# Mutating an antibody against an aspartyl protease

One glutamate, on a strand of this aspartyl protease from an Armatimonadota bacterium, meets both chains of the starting antibody Fv, including a light-chain arginine. All structures and binding outcomes here are predictions, with no experiment behind them.

Target: MGHVYVRAKFIGKRGERVFDRVMVDTGATYSVLPPEVAEEIGVVTVTEGEEMEVADGRVISVRVVGAEVEIEGRRGSTLFAVIGGSQPLIGVLTLERLGFRVDPVEGRLEPTRPTGRLLAYGGWW

Starting antibody: VH: EVQLVESGGGLVQPGGSLRLSCAASGFTISNYFIHWVRQAPGKGLEWVAYILDLIDLTYYADSVKGRFTISADTSKNTAYLQMNSLRAEDTAVYYCARNFDKDGPYLGVMAYWGQGTLVTVSS VL: DIQMTQSPSSLSASVGDRVTITCRASQSVRISLAWYQQKPGKAPKLLIYSTKRLQSGVPSRFSGSRSGTDFTLTISSLQPEDFATYYCQQYGGVPYTFGQGTKVEIK

Co-folded model of the target and the binder:
Amino acid sequence: MGHVYVRAKFIGKRGERVFDRVMVDTGATYSVLPPEVAEEIGVVTVTEGEEMEVADGRVISVRVVGAEVEIEGRRGSTLFAVIGGSQPLIGVLTLERLGFRVDPVEGRLEPTRPTGRLLAYGGWW
Amino acid sequence: EVQLVESGGGLVQPGGSLRLSCAASGFTISNYFIHWVRQAPGKGLEWVAYILDLIDLTYYADSVKGRFTISADTSKNTAYLQMNSLRAEDTAVYYCARNFDKDGPYLGVMAYWGQGTLVTVSS
Amino acid sequence: DIQMTQSPSSLSASVGDRVTITCRASQSVRISLAWYQQKPGKAPKLLIYSTKRLQSGVPSRFSGSRSGTDFTLTISSLQPEDFATYYCQQYGGVPYTFGQGTKVEIK
């Protein structure tokens, strides 16, 4: 019942980065990228500031960006909070986008829907 | 001035299809979250879907997933909601809404709303 | 899904009264809560976001607060134009969800 880690590829307009051991946090709405990774891959800025309450109860303002992510053969656009001093992290929005859930017994992701092409309806089917 | 105008509502039979339009002015639609929110007669608000066309991001409520498709056409500055396999419980006023400015916070906060378009699903 | 339980479903109050509407989230949404006002035949209007921040142009008699997963909209001195239905909305997780609404009637 420890933390779940996955291999993830983060894909932007300038390039991509692979991390072999990215924590999955079902308590986080947004995935997370460090600023240096966001700059390296070339993300799309969605908003310059969104207020977020962090784990210690403080409210901080964070930039939210868009990029693609690939995990276990599933790829799609998702949102990231860009947080200084952070490690890459996969949040709930990314899991829902790619059709995964966490298996707490096996410590891995399980598909919530069949692997397939992105449908015209804007979702994995 | 930010403005959203819905159109395309009407009377349709169960199992039918309808496409709603949300024409935007005063901003470039692809740079913002566009939401559809519906309200059945005499009932509360229900979020339906959003699109951020800039990064090809969409999400749907479970109640409409597989039947509704949200899309945007930047050349017409218009978002669409394609509604298929309509049911009586889809009867509602449908609003489109936009989040704050891109420099402001709160992607899920709907700051600008259209006046709505009525969809009636009835035999 | 995060469910928002709003109470009361309706209330009647006099001009000048202090009105309190509550909304409980089924799980933590942290500060990600908004309040909307809707008058008959009109689209909703944003009042409050981020739990307690007033949208531009909203009178200071409106305020929001939080205790854990319980959120409160307060109108400190009810005015005739405040006759409306009020909704809370969480945006801490998808799908976004609204409370069932509170109809405020002026006596």

That glutamate is target Glu51. Numbering is sequential along each chain, with antibody residues marked heavy or light. Each variant is built on and compared with the incumbent, the best design so far.

## Methionine in place of heavy Phe33

Problem: In CDR-H1, heavy Phe33 grazes target Val46 and Leu79. Is the methionine variant predicted to bind more poorly?

Solution: No, better, and it becomes the incumbent. Methionine only brushes Leu79, but heavy Leu107 now packs there while leaving target Val64. A flexible side chain may let its neighbours settle.

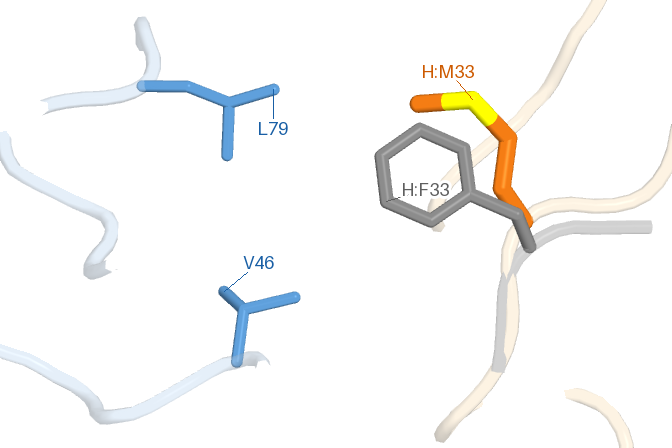
Methionine in place of heavy Phe33 near target Val46 and Leu79, with the old side chain gray, the new orange and the target blue. Dashes in these pictures mark polar contacts in a single prediction; the text counts only contacts that most of the models share.

## Serine in place of heavy Pro105, alanine in place of heavy Val109

Problem: In CDR-H3, heavy Pro105 rests against target Thr47, Glu48 and Glu50, while heavy Val109 has no lasting contact. What is the predicted binding consequence?

Solution: None. The incumbent stays. Serine skims the same stretch and alanine makes no steady contact, so the proline's packing seems dispensable.

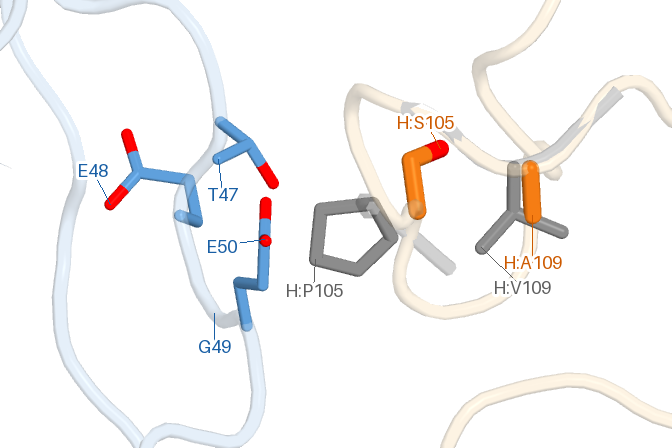
Serine in place of heavy Pro105 and alanine in place of heavy Val109, with target Thr47 to Glu50.

## Valine in place of heavy Tyr106

Problem: In CDR-H3, heavy Tyr106 packs against and hydrogen-bonds with target Glu50 and Glu51. Does valine tighten or loosen the modelled complex?

Solution: Neither, so the incumbent stays. Valine merely grazes Glu50, suggesting that a ring is not essential here.

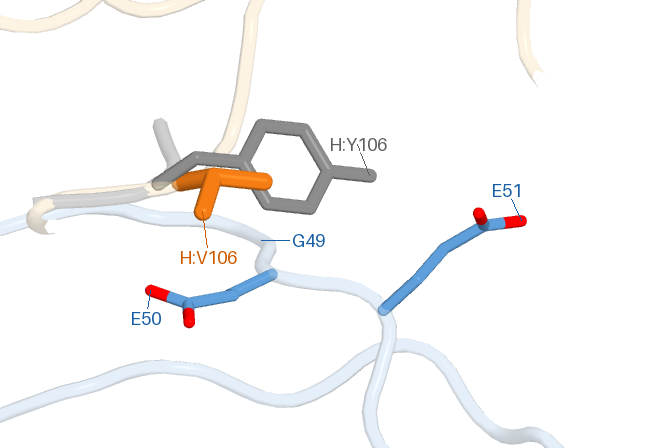
Valine in place of heavy Tyr106, with target Gly49, Glu50 and Glu51.

## Leucine in place of heavy Ile55, lysine in place of light Gly92

Problem: In CDR-H2, heavy Ile55 lies against target Val44, Gly66 and Leu79, its backbone hydrogen-bonded to Ser77. In CDR-L3, light Gly92's backbone bonds to target Thr29. Is this variant a poorer predicted binder?

Solution: Yes, and it is dropped. Both backbone bonds survive and lysine adds a bond to target Gly27, but leucine loses Leu79. That loss may matter, though the pair cannot isolate it.

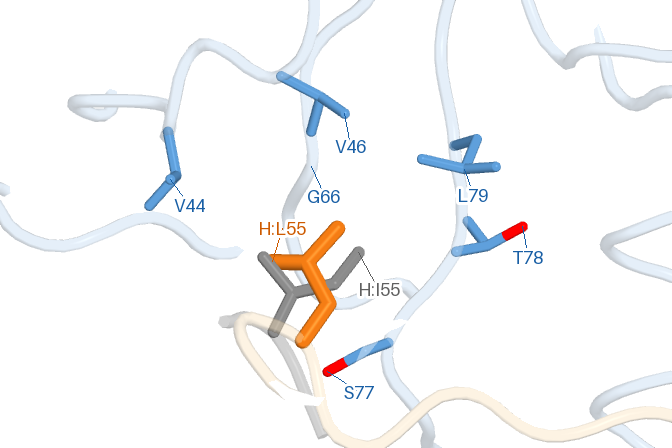
Leucine in place of heavy Ile55, with target Val44, Val46, Gly66 and Ser77 to Leu79.

## Aspartate in place of heavy Lys102

Problem: In the incumbent's CDR-H3, heavy Lys102 has no steady target contact. What verdict describes the predicted effect on binding?

Solution: Decline. The mutation is dropped. Aspartate makes no lasting contact either, so contacts offer no explanation. Repulsion from the target's glutamate-rich stretch is one possibility.

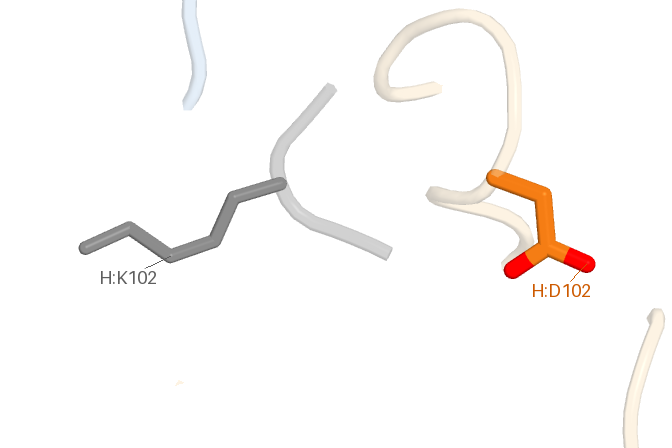
Aspartate in place of heavy Lys102, with the old antibody laid onto the new pose and no target residue near enough to draw.

## Leucine in place of heavy Ile55

Problem: Heavy Ile55 touches target Val44, Gly66, Ser77 and Leu79. Does leucine alone tighten or loosen the modelled complex?

Solution: It loosens it greatly and is dropped. Both the Leu79 packing and the Ser77 bond disappear. The two side chains are isomers, so branching probably determines the fit. The earlier light Lys92 may have softened this loss.

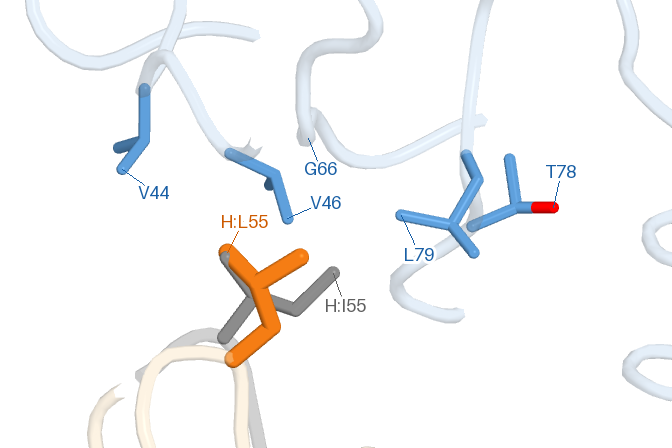
Leucine in place of heavy Ile55, with target Val44, Val46, Gly66, Thr78 and Leu79.

## Leucine in place of heavy Tyr106

Problem: Heavy Tyr106 lies against target Glu50 and Glu51, bonding with both. Is the leucine variant expected to bind more poorly?

Solution: Yes, so the incumbent stays. Leucine only brushes the glutamates, heavy Leu107 leaves target Thr47, and light Ile31 leaves target Met52. Since valine was tolerated, disturbed neighbours are a likelier cause than the missing ring.

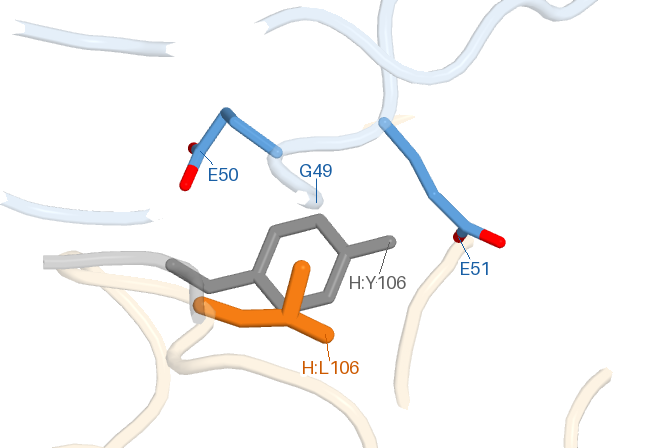
Leucine in place of heavy Tyr106, with target Gly49, Glu50 and Glu51.

## Phenylalanine in place of heavy Tyr106, serine in place of light Pro95

Problem: Heavy Tyr106 engages target Glu50 and Glu51, while light Pro95 in CDR-L3 has no steady contact. What happens to predicted binding?

Solution: Improvement. Both mutations enter the incumbent. Phenylalanine keeps the backbone bond to Glu50 and the packing on Glu51, while serine makes no lasting contact. Heavy Tyr59 gains target Leu93 and light Val94 gains target Val92, although contacts with target Leu79 and Met52 are lost. Closer packing on the target helix may explain the gain, but neither mutation can be credited alone.

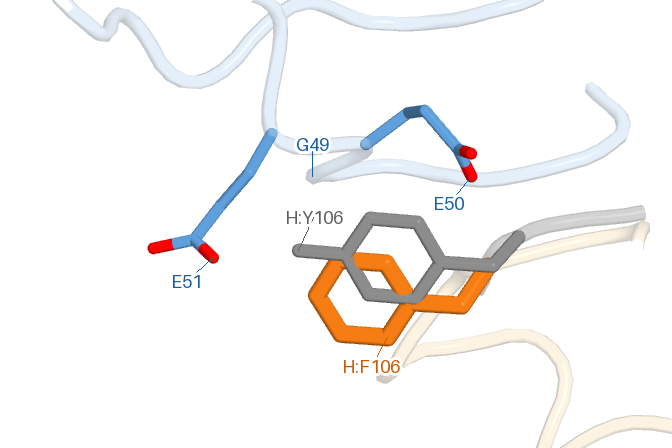
Phenylalanine in place of heavy Tyr106, with target Gly49, Glu50 and Glu51.

## Glutamate in place of heavy Tyr50, tyrosine in place of heavy Phe106

Problem: In CDR-H2, heavy Tyr50 grazes target Leu93, while heavy Phe106 holds target Glu50 and Glu51. Does this pair tighten or loosen the modelled complex?

Solution: It loosens it and is dropped. Tyrosine hydrogen-bonds to Glu51, but the new glutamate finds no partner and heavy Leu107 loses its backbone bond to target Glu50. An unpaired charge near a hydrophobic patch may be costly, though either mutation could be responsible.

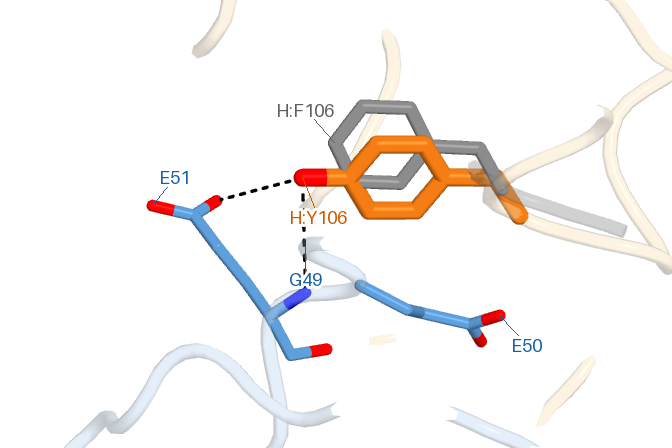
Tyrosine in place of heavy Phe106, with target Gly49, Glu50 and Glu51.

## Arginine in place of heavy Leu57, histidine in place of light Val94

Problem: In CDR-H2, heavy Leu57 packs against target Leu79 and Arg97. In CDR-L3, light Val94 covers target Val92 and Leu93. Is this variant a poorer predicted binder?

Solution: Yes, far poorer, and it is dropped. Arginine moves to Leu93 and forms a salt bridge with target Glu96, which histidine only skims. Heavy Ile55 loses its bond to target Ser77. The new ion pair apparently cannot repay the lost hydrophobic packing.

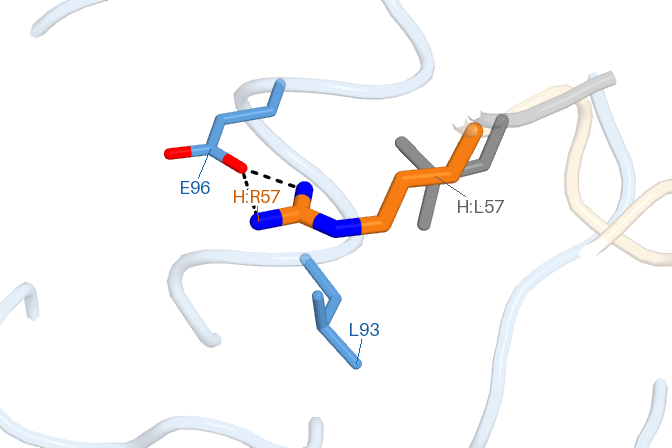
Arginine in place of heavy Leu57 near target Leu93 and Glu96, with the old antibody laid onto the new pose.

## Glycine in place of heavy Asp56

Problem: In CDR-H2, heavy Asp56's backbone hydrogen-bonds to target Arg97. What verdict sums up the computed binding change?

Solution: None. The incumbent stays. Glycine hardly reaches Arg97, so that bond seems to contribute little.

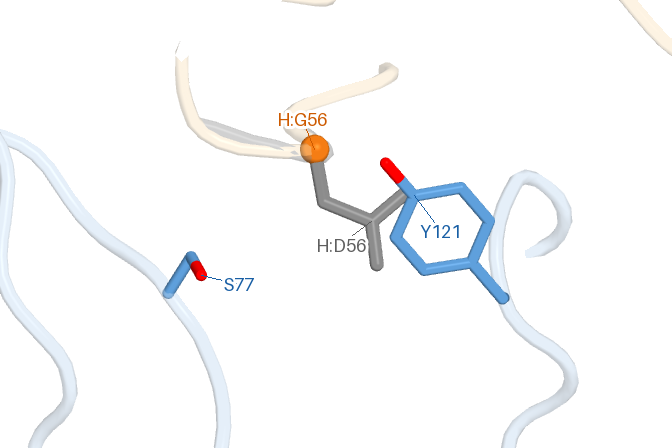
Glycine in place of heavy Asp56, with target Ser77 and Tyr121.

## Isoleucine in place of light Gly93

Problem: In CDR-L3, light Gly93 brushes target Thr29. Does isoleucine tighten or loosen the modelled complex?

Solution: It loosens it and is dropped. Isoleucine grazes Thr29 and target Val92, while light Val94 loses Val92 and heavy Tyr59 loses target Leu93. The added bulk probably unseats these neighbours from the helix.

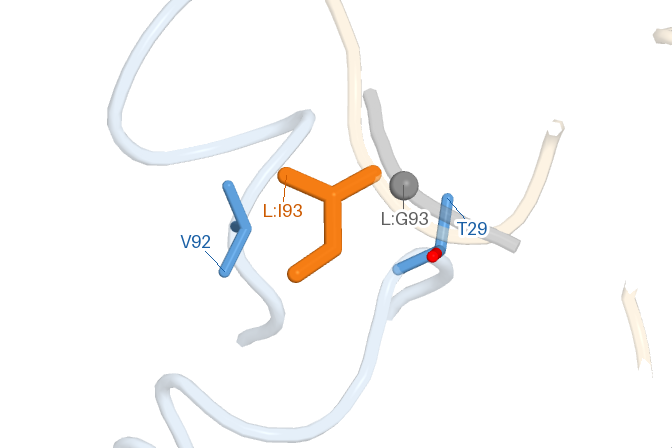
Isoleucine in place of light Gly93, with target Thr29 and Val92.

## Serine in place of heavy Pro105

Problem: Heavy Pro105 now rests on target Gly49 and Glu50. Is the serine variant expected to bind more poorly?

Solution: No, about equally, so the incumbent stays. Serine's backbone bonds to target Thr47, while heavy Phe106 loses its bond to Glu50. The changes may cancel.

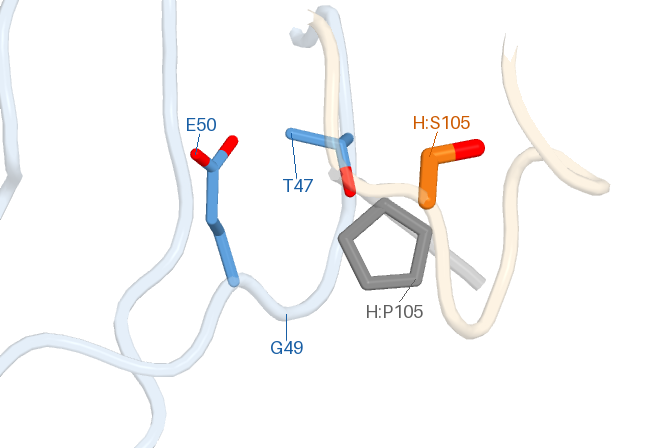
Serine in place of heavy Pro105, with target Thr47, Gly49 and Glu50.

## Asparagine in place of heavy Ile55

Problem: Heavy Ile55 packs against target Val44, Gly66 and Leu79 and bonds to Ser77. What is the predicted binding consequence?

Solution: Decline. The mutation is dropped. Asparagine keeps the backbone bond but loses all that packing, probably because a polar amide suits this hydrophobic surface poorly.

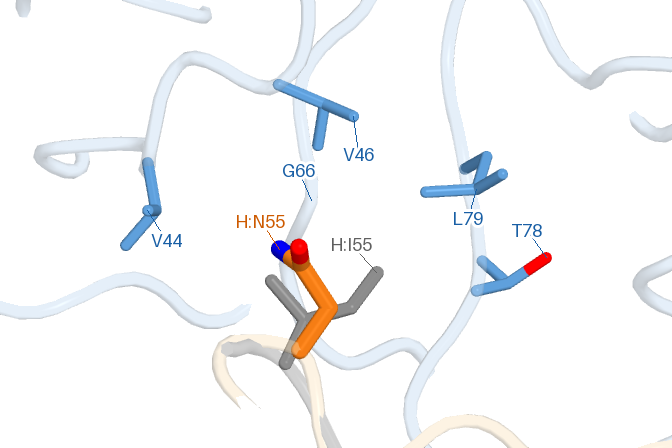
Asparagine in place of heavy Ile55, with target Val44, Val46, Gly66, Thr78 and Leu79.

## What the target wants

The best design carries heavy Met33, heavy Phe106 and light Ser95, and is predicted to bind far better than the start.

Final antibody: VH: EVQLVESGGGLVQPGGSLRLSCAASGFTISNYMIHWVRQAPGKGLEWVAYILDLIDLTYYADSVKGRFTISADTSKNTAYLQMNSLRAEDTAVYYCARNFDKDGPFLGVMAYWGQGTLVTVSS VL: DIQMTQSPSSLSASVGDRVTITCRASQSVRISLAWYQQKPGKAPKLLIYSTKRLQSGVPSRFSGSRSGTDFTLTISSLQPEDFATYYCQQYGGVSYTFGQGTKVEIK

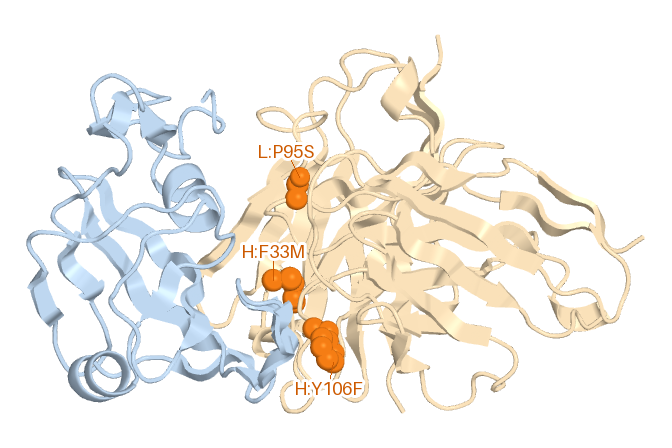
The final complex, with the target pale blue, the antibody pale orange and the changed side chains as orange spheres.

The predictions favor hydrophobic side chains over target Val44, Val46 and Leu79, especially isoleucine at heavy 55, supported by heavy Leu52, Leu54, Leu57 and Leu107. They favor heavy Tyr59 and light Val94 against the helix bearing target Val92 and Leu93, with glycine at light 93.

Along the acidic strand, heavy Phe106 and Leu107 make backbone bonds to target Glu50. Light Arg53 and Arg66, never mutated here, form salt bridges with target Glu51 and Glu53. Heavy 56 and 105 tolerate smaller residues.

The predictions disfavor leucine at heavy 55 or 106, asparagine at heavy 55, aspartate at heavy 102, bulk at light 93, and polar replacements at heavy 57 and light 94 together.